# Mutating an antibody against a single-stranded DNA-binding protein

A lysine on a helix, with a glutamate about a turn away, gave this site a distinctive pairing of opposite charges. The target was the SSB domain of the single-stranded DNA-binding protein from Buchnera aphidicola subsp. Baizongia pistaciae, and the binder was an antibody Fv. Nothing was measured: all structures and outcomes here were computed predictions.

Target sequence: INKVILIGYLGQDPDVRYMQNGSAVTNITLATSETWKDKNNGEIKEKTEWHRIVFFNKLAEIAGEYLKKGSQVYIEGSLQTRKWKDQNGIERYITEIIVSVGGTMQ

Starting design: VH: EVQLVQSGAEVKKPGSSVKVSCKASGYTFNSRGASWVRQAPGQGLEWMGEIDTTSGETYYAQKFQGRVTITADESTSTAYMELSSLRSEDTAVYYCARRKDRSSQYFAYWGQGTLVTVSS VL: NFMLTQPHSVSESPGKTVTISCTRSSGNIGDFFIQWYQQRPGSAPTTVIYRDNKRPSGVPDRFSGSIDSSSNSASLTISGLKTEDEADYYCQSFDDDINGYVFGGGTKLTVL

Co-folded model of the target and the binder:
């Protein structure tokens, strides 16, 4: 099973691109946070994770239209890792969450 | 104003090929894809394929893969559709169609249609 | 790879409302935008609805589109029906498996 479920907040406005065939692709970055109490000193600790989310086609256009920096959204998708080369020719890996059908929240 | 003007009607024998042209005017030729859609007499619309006029990439419906070739000539603002190994069921009106813009997936502009008749 | 199924024909009287359905055979209809085209006899098609429910300039607001996820279908609704609306109507969607398009089988609208 390859399933990811997140609720989080956009770090910046959606980045909407169109492929040559008219299909839309929208990228967002989504912050999720966890908090806990430190056993040693009683302080509240927080950890934020950033996730790369990709929407395709109709959902991409909807996401680009309705989401903005700070929007809260519910995401269901799957993990996909791809290779790319940076400007120095070094191979790098990026893991993205590909959204099929899911809900959005603002 | 955008216009798509197609070549004239053709009568072909089974086993031959036909090449239909579609000349565009009134916009930048390479700003959107060029599609071909056919319609047999009394029947519905059937998408055949599209060429991305910027990259030259082509996409074909599975039914026509191997028999259809779509090309474009930017210098004359003309797209072409060639259908080979013609059969009587290929008798149809062939339309060229272009999308509104690169971000659209609807056909805003249509040619007048070209009747291709395949008879023995 | 999917099909869009439409009724073969529908009819209704002037001034009334007609709805034409477009049902997707596999996958979710809501995943891609649905377009609707009108074709009068002897003419090329023209767009009456795009992006599910938007009208191009010049198309009367009595034309509307909707999506019903529960029946996996889209609908074109024409209210205040006029004799000039007599035409064939086609739905269309994008197929991302082939980077291409699929048309419905078409519906002949007769205005009696």

Numbering runs sequentially along each chain, following no antibody scheme. Residues marked heavy or light belong to the binder.

At the start, light D52 formed a salt bridge with target K58, light R51 did likewise with target E61, and light F33 lay against both target residues. Nearby, the heavy chain and CDR-L3 surrounded a turn containing target Q20 and N21. Each variant was built on the running best, initially the starting design.

## Heavy Q105N and light D31F

Heavy Q105 in CDR-H3 rested on target G22, while light D31 in CDR-L1 grazed target N57, K58 and V101. Per the model, binding moved sharply downward relative to the running best.

No reliable pose emerged. The shorter amide may have fallen short of the turn, or the phenyl ring may have crowded the interface.

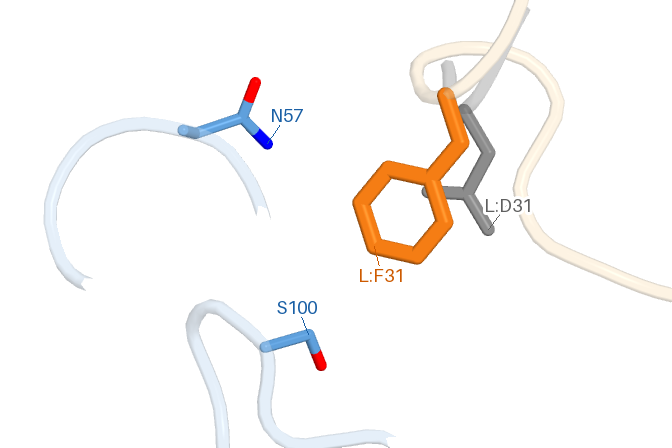
Light D31F near target N57 and S100, with the old binder overlaid on the new pose, the old side chain gray, the new one orange and target residues blue. Dashes in these pictures mark polar contacts in a single prediction; the text goes by what most predictions agree on, which may be fewer bonds.

## Heavy S103V and light R51H

Heavy S103 in CDR-H3 touched target Y18, and light R51 in CDR-L2 paired with target E61. Predicted binding was far worse than that of the running best.

The antibody could not be placed with confidence. Histidine, short and mostly neutral, probably could not sustain the salt bridge, though the valine may have shared the blame.

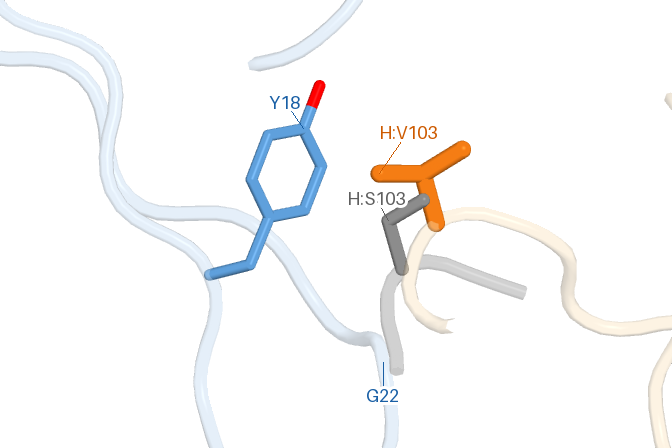
Heavy S103V beside target Y18 and G22.

## Heavy K100P, heavy S103R and light F32M

Heavy K100 had no lasting target contact, heavy S103 lay against target Y18, and light F32 against target N57. With these mutations, the binder was predicted to grip much better, and it became the running best.

The arginine and methionine kept those partners, and the proline stayed off the target. Heavy Q105 gained a hydrogen bond to the backbone of target N21 as light Y101 lost its own, and light D96 bonded to target S23. Arginine may have covered the tyrosine ring better while proline stiffened CDR-H3, but this variant separated none of the effects.

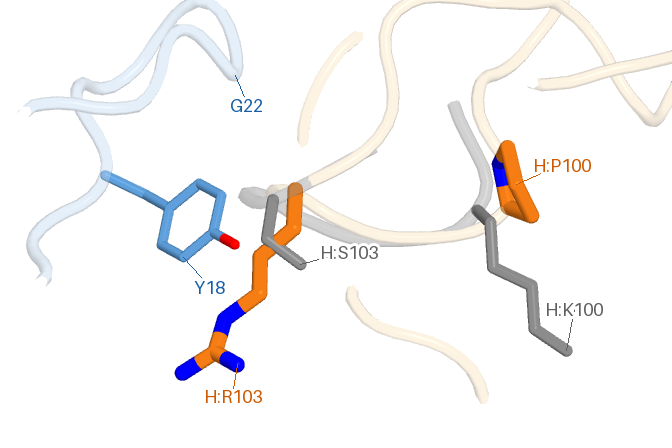
Heavy S103R and K100P with target Y18 and G22.

## Light N28W

Light N28 in CDR-L1 leaned on target V101. Modelled binding moved neither up nor down, and the mutation was not kept.

Tryptophan touched the same valine. Heavy R99 gained contact with target N21, while light G30 lost its backbone hydrogen bond to target K58. Extra nonpolar surface apparently offered little here.

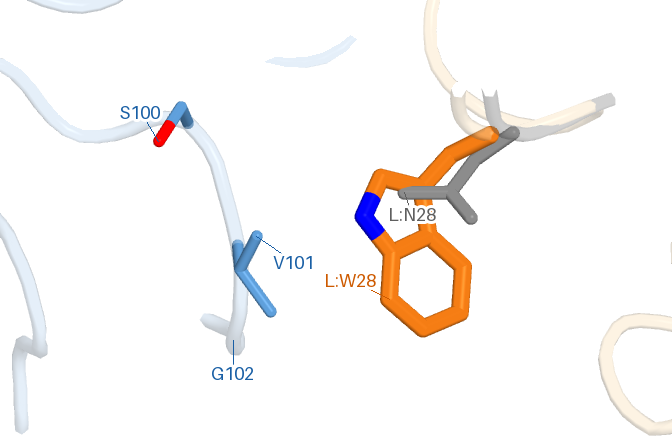
Light N28W beside target S100, V101 and G102.

## Heavy R103S

This reversion removed the arginine lying against target Y18. Computed binding was worse than that of the running best, so arginine stayed.

Serine still touched the tyrosine. Heavy R102 gained a hydrogen bond to target Q20, and light G30 lost its bond to target K58. The result suggested that arginine helped in this background, perhaps because its flat, charged end suits an aromatic ring.

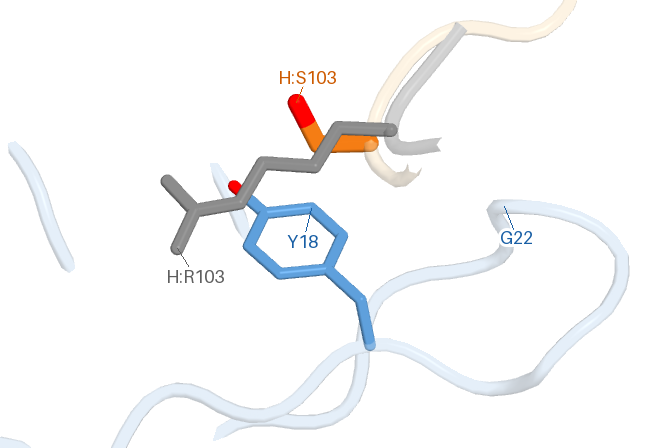
Heavy R103S beside target Y18 and G22.

## Heavy Q105R and light F94Y

Heavy Q105 lay over target G22 and hydrogen-bonded to target S23 and the N21 backbone; light F94 in CDR-L3 touched target N21. The predicted grip became much worse.

Arginine kept the bond to target S23 but not the backbone bond, and tyrosine bonded to target N21. Light D31 lost its backbone bond with target K58, although contacts with target I62 and E65 appeared. Added bulk around the turn may have shifted the whole antibody.

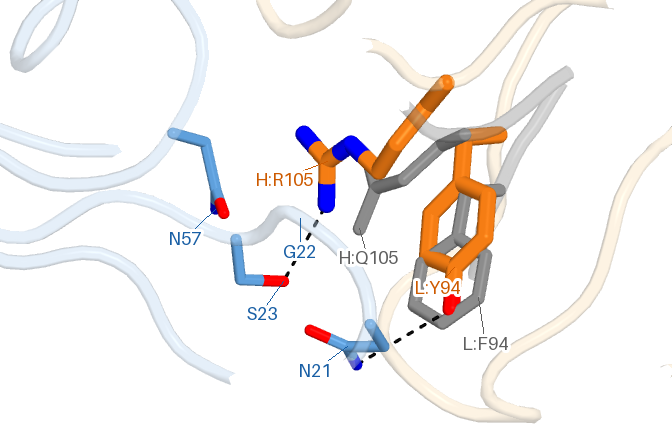
Heavy Q105R and light F94Y around target N21, G22, S23 and N57.

## Light D31L

Light D31 touched target V101 and shared a backbone-to-backbone hydrogen bond with target K58. Per the model, binding held level, leaving the running best unchanged.

Leucine preserved both interactions, though neighbouring light G30 lost its bond to target K58. Since a main-chain bond needs no particular side chain, the charge seemed dispensable.

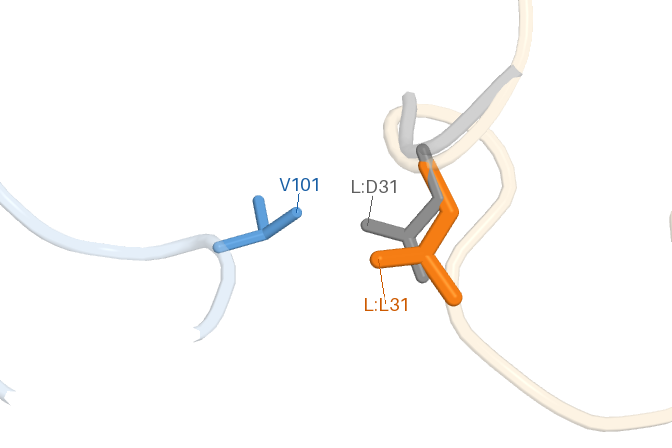
Light D31L beside target V101.

## Light G27W and light D96N

Light G27 made no stable target contact, while light D96 in CDR-L3 hydrogen-bonded to target S23. Expected binding was worse than that of the running best.

Tryptophan only brushed target V101, and asparagine bonded to target N21, S23 and N57. However, heavy R99 lost its bond to the target Q20 backbone, as did light G30 to target K58. The local gains may have come at the expense of the wider fit, with either mutation responsible.

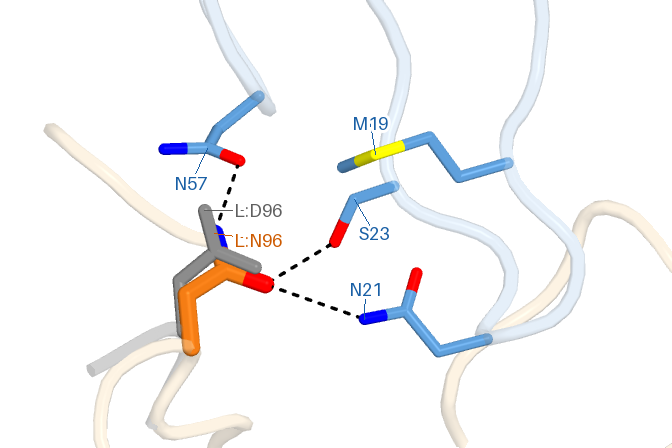
Light D96N among target M19, N21, S23 and N57.

## Heavy R32Q and light D31I

Heavy R32 in CDR-H1 skimmed target Q20, and light D31 met target V101 and the K58 backbone. The binder was predicted to grip about the same, and neither mutation was retained.

Glutamine made no lasting contact, and isoleucine kept the backbone bond but left target V101. Again, the main chain seemed to matter most at light position 31.

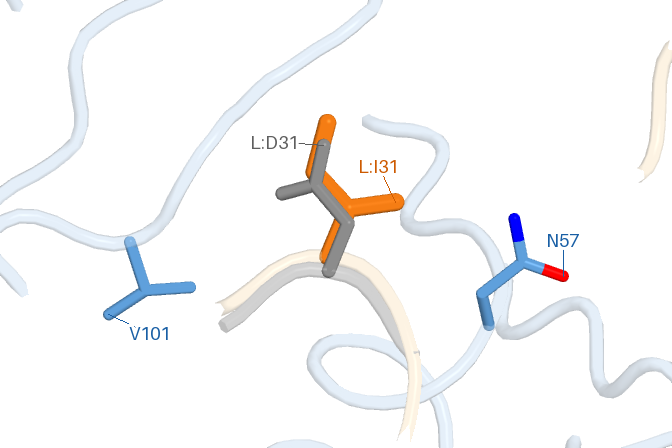
Light D31I near target N57 and V101.

## Light G30E and light D31T

Light G30 and D31 both held target K58 through their backbones, and the aspartate also touched target V101. Modelled binding moved upward, making this variant the running best.

Glutamate formed a salt bridge with target K58 in place of glycine's hydrogen bond, while threonine preserved the aspartate's contacts. Moving the negative charge to where it could reach the lysine was the likely benefit, although neither mutation was tested alone.

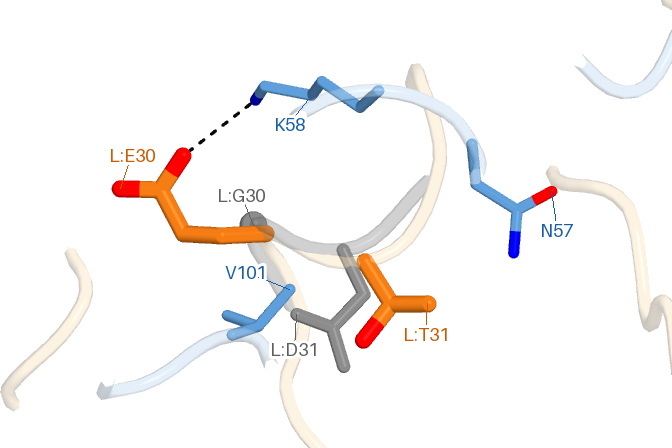
Light G30E and D31T with target N57, K58 and V101.

## Light D96I

Light D96 accepted a hydrogen bond from target S23. After its replacement, predicted binding was worse than that of the running best.

Isoleucine settled against target N57 instead, and light R51 gained a salt bridge with target E65. These contacts apparently did not repay the loss of a hydrogen bond in polar surroundings.

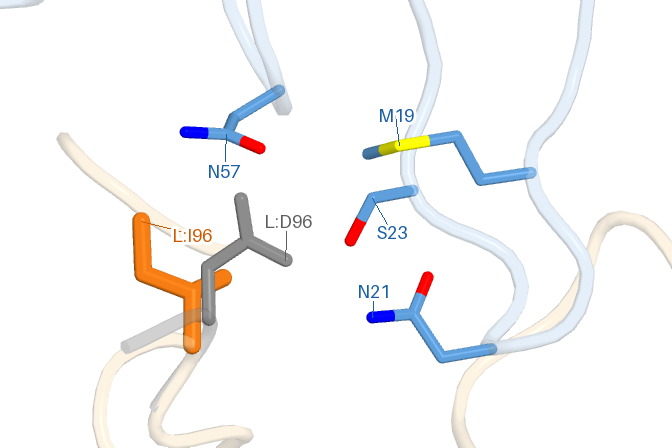
Light D96I among target M19, N21, S23 and N57.

## Heavy R99Y and light D52Q

Heavy R99 in CDR-H3 bonded to the backbone of target Q20, and light D52 in CDR-L2 paired with target K58. The computed grip was far worse.

No trustworthy pose remained to inspect. Glutamine lacks the charge for a salt bridge, and tyrosine lacks arginine's flexible reach, so either mutation could have removed an anchor.

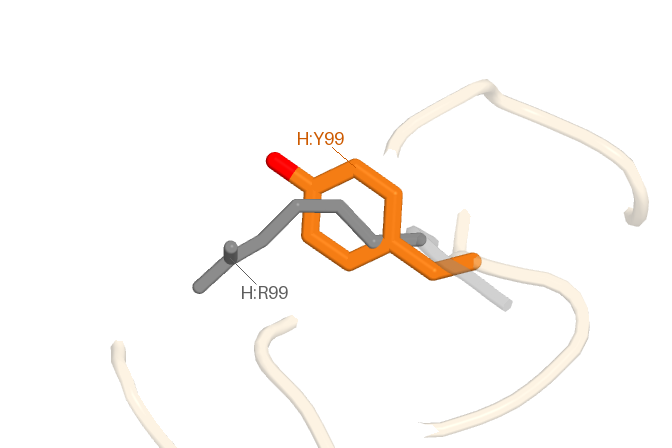
Heavy R99Y, with the old binder overlaid on the new pose and no target residue near enough to draw.

## Light F33W

Light F33 in CDR-L1 lay against target K58 and E61 on the helix. Per the model, binding rose, and this variant became the running best.

Tryptophan kept those contacts, reached target I62 and hydrogen-bonded to target E61; light R51 added a salt bridge with target E65. The indole probably suited this helix by combining a broader ring with an NH donor, which phenylalanine lacks.

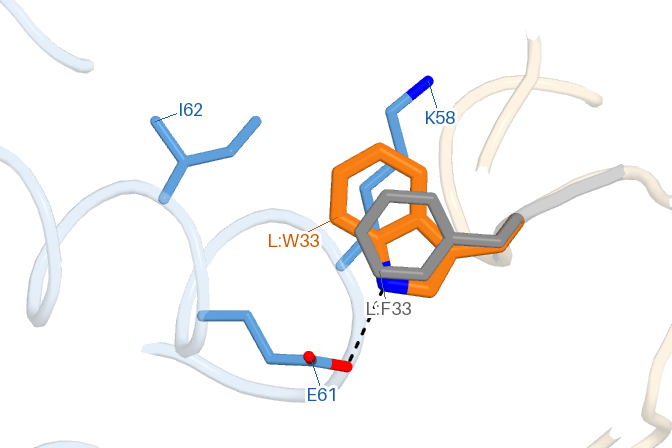
Light F33W against target K58, E61 and I62.

## Light D96L

Light D96 still held its hydrogen bond to target S23. With leucine there, predicted binding was worse than that of the running best.

Like isoleucine, leucine lost that bond and touched target N57, while heavy R102 gained a bond to target Q20. Similar results from differently shaped hydrophobic side chains pointed to the missing carboxylate as the cause.

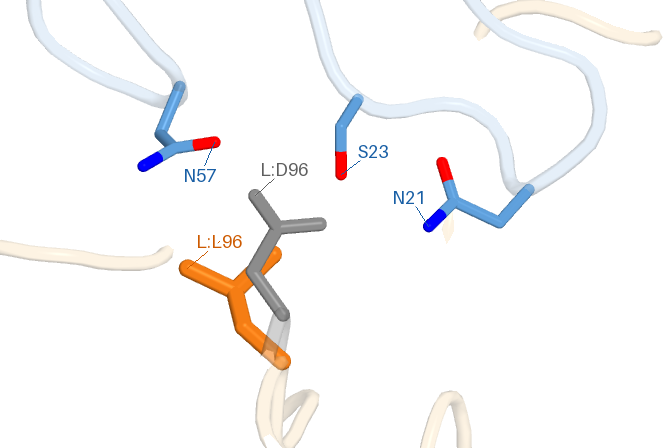
Light D96L near target N21, S23 and N57.

## Heavy R103S and light M32Q

Heavy R103 rested on target Y18, and light M32 on target N57. The binder was expected to grip about the same, so the running best stood.

Both replacements kept their partners, and heavy E57 and Y59 picked up contacts with target Q20. Because heavy R103S alone had hurt earlier, the glutamine or the intervening mutations may have compensated; the contacts did not settle which.

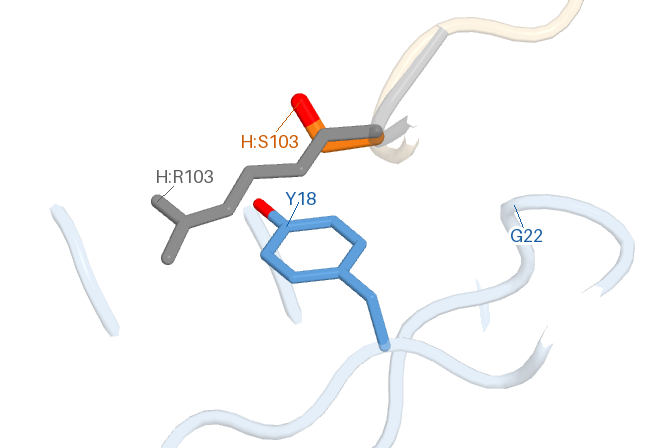
Heavy R103S with target Y18 and G22.

## Heavy D52N and light F94I

Heavy D52 in CDR-H2 by now only grazed target Q20, while light F94 lay against target N21. Modelled binding moved downward from the running best.

Asparagine hydrogen-bonded to target Q20, and isoleucine touched target N21, S23 and N57. Despite further gains at target Q20, heavy Q105 lost its bonds to target N21 and S23, and light N28 left target V101. The disturbed hold on the turn plausibly outweighed the additions.

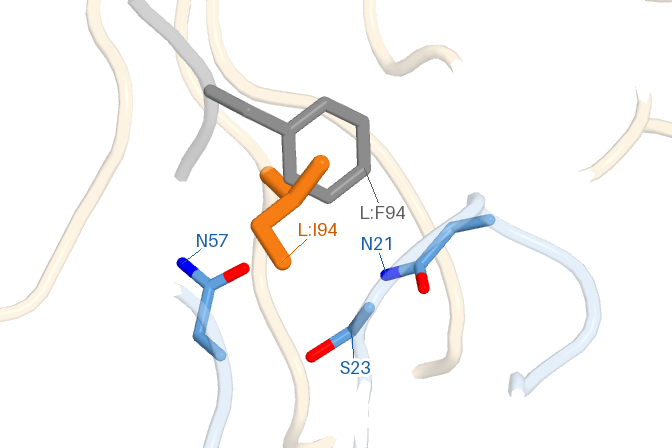
Light F94I near target N21, S23 and N57.

## The final design and what the target wants

The overall best was the light F33W variant, which also carried heavy K100P and S103R and light G30E, D31T and F32M. It was predicted to bind far better than the starting design, with a confidently modelled interface.

Final design: VH: EVQLVQSGAEVKKPGSSVKVSCKASGYTFNSRGASWVRQAPGQGLEWMGEIDTTSGETYYAQKFQGRVTITADESTSTAYMELSSLRSEDTAVYYCARRPDRRSQYFAYWGQGTLVTVSS VL: NFMLTQPHSVSESPGKTVTISCTRSSGNIETMWIQWYQQRPGSAPTTVIYRDNKRPSGVPDRFSGSIDSSSNSASLTISGLKTEDEADYYCQSFDDDINGYVFGGGTKLTVL

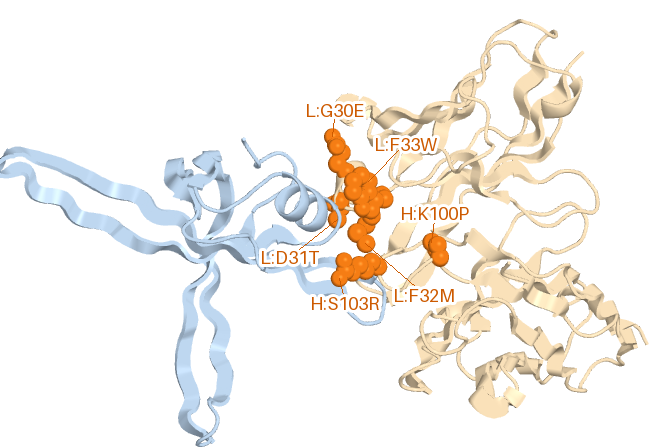
The final complex, with the target pale blue, the binder pale orange and side chains that differ from the start as orange spheres.

At the helix, the predictions favored complementary charges around a large aromatic ring: light E30 and D52 for target K58, light R51 for target E61 and E65, and light W33 for both packing and hydrogen bonding.

At the turn, they favored well-placed polar groups: heavy R99 for the target Q20 backbone, heavy Q105 and light N99 for target N21, and light D96 for target S23. Light F94 supplied packing there. Arginine at heavy 103 suited target Y18, though its advantage seemed to depend on context.

Greater hydrophobicity at light 28 or 31 brought no predicted gain, and aliphatic side chains at light 96 were disfavored. Every variant altering heavy R99 or Q105, or light R51, D52 or F94, also fared worse, though always with another mutation present. On balance, the predictions favored leaving those residues intact over trading their interactions for new contacts.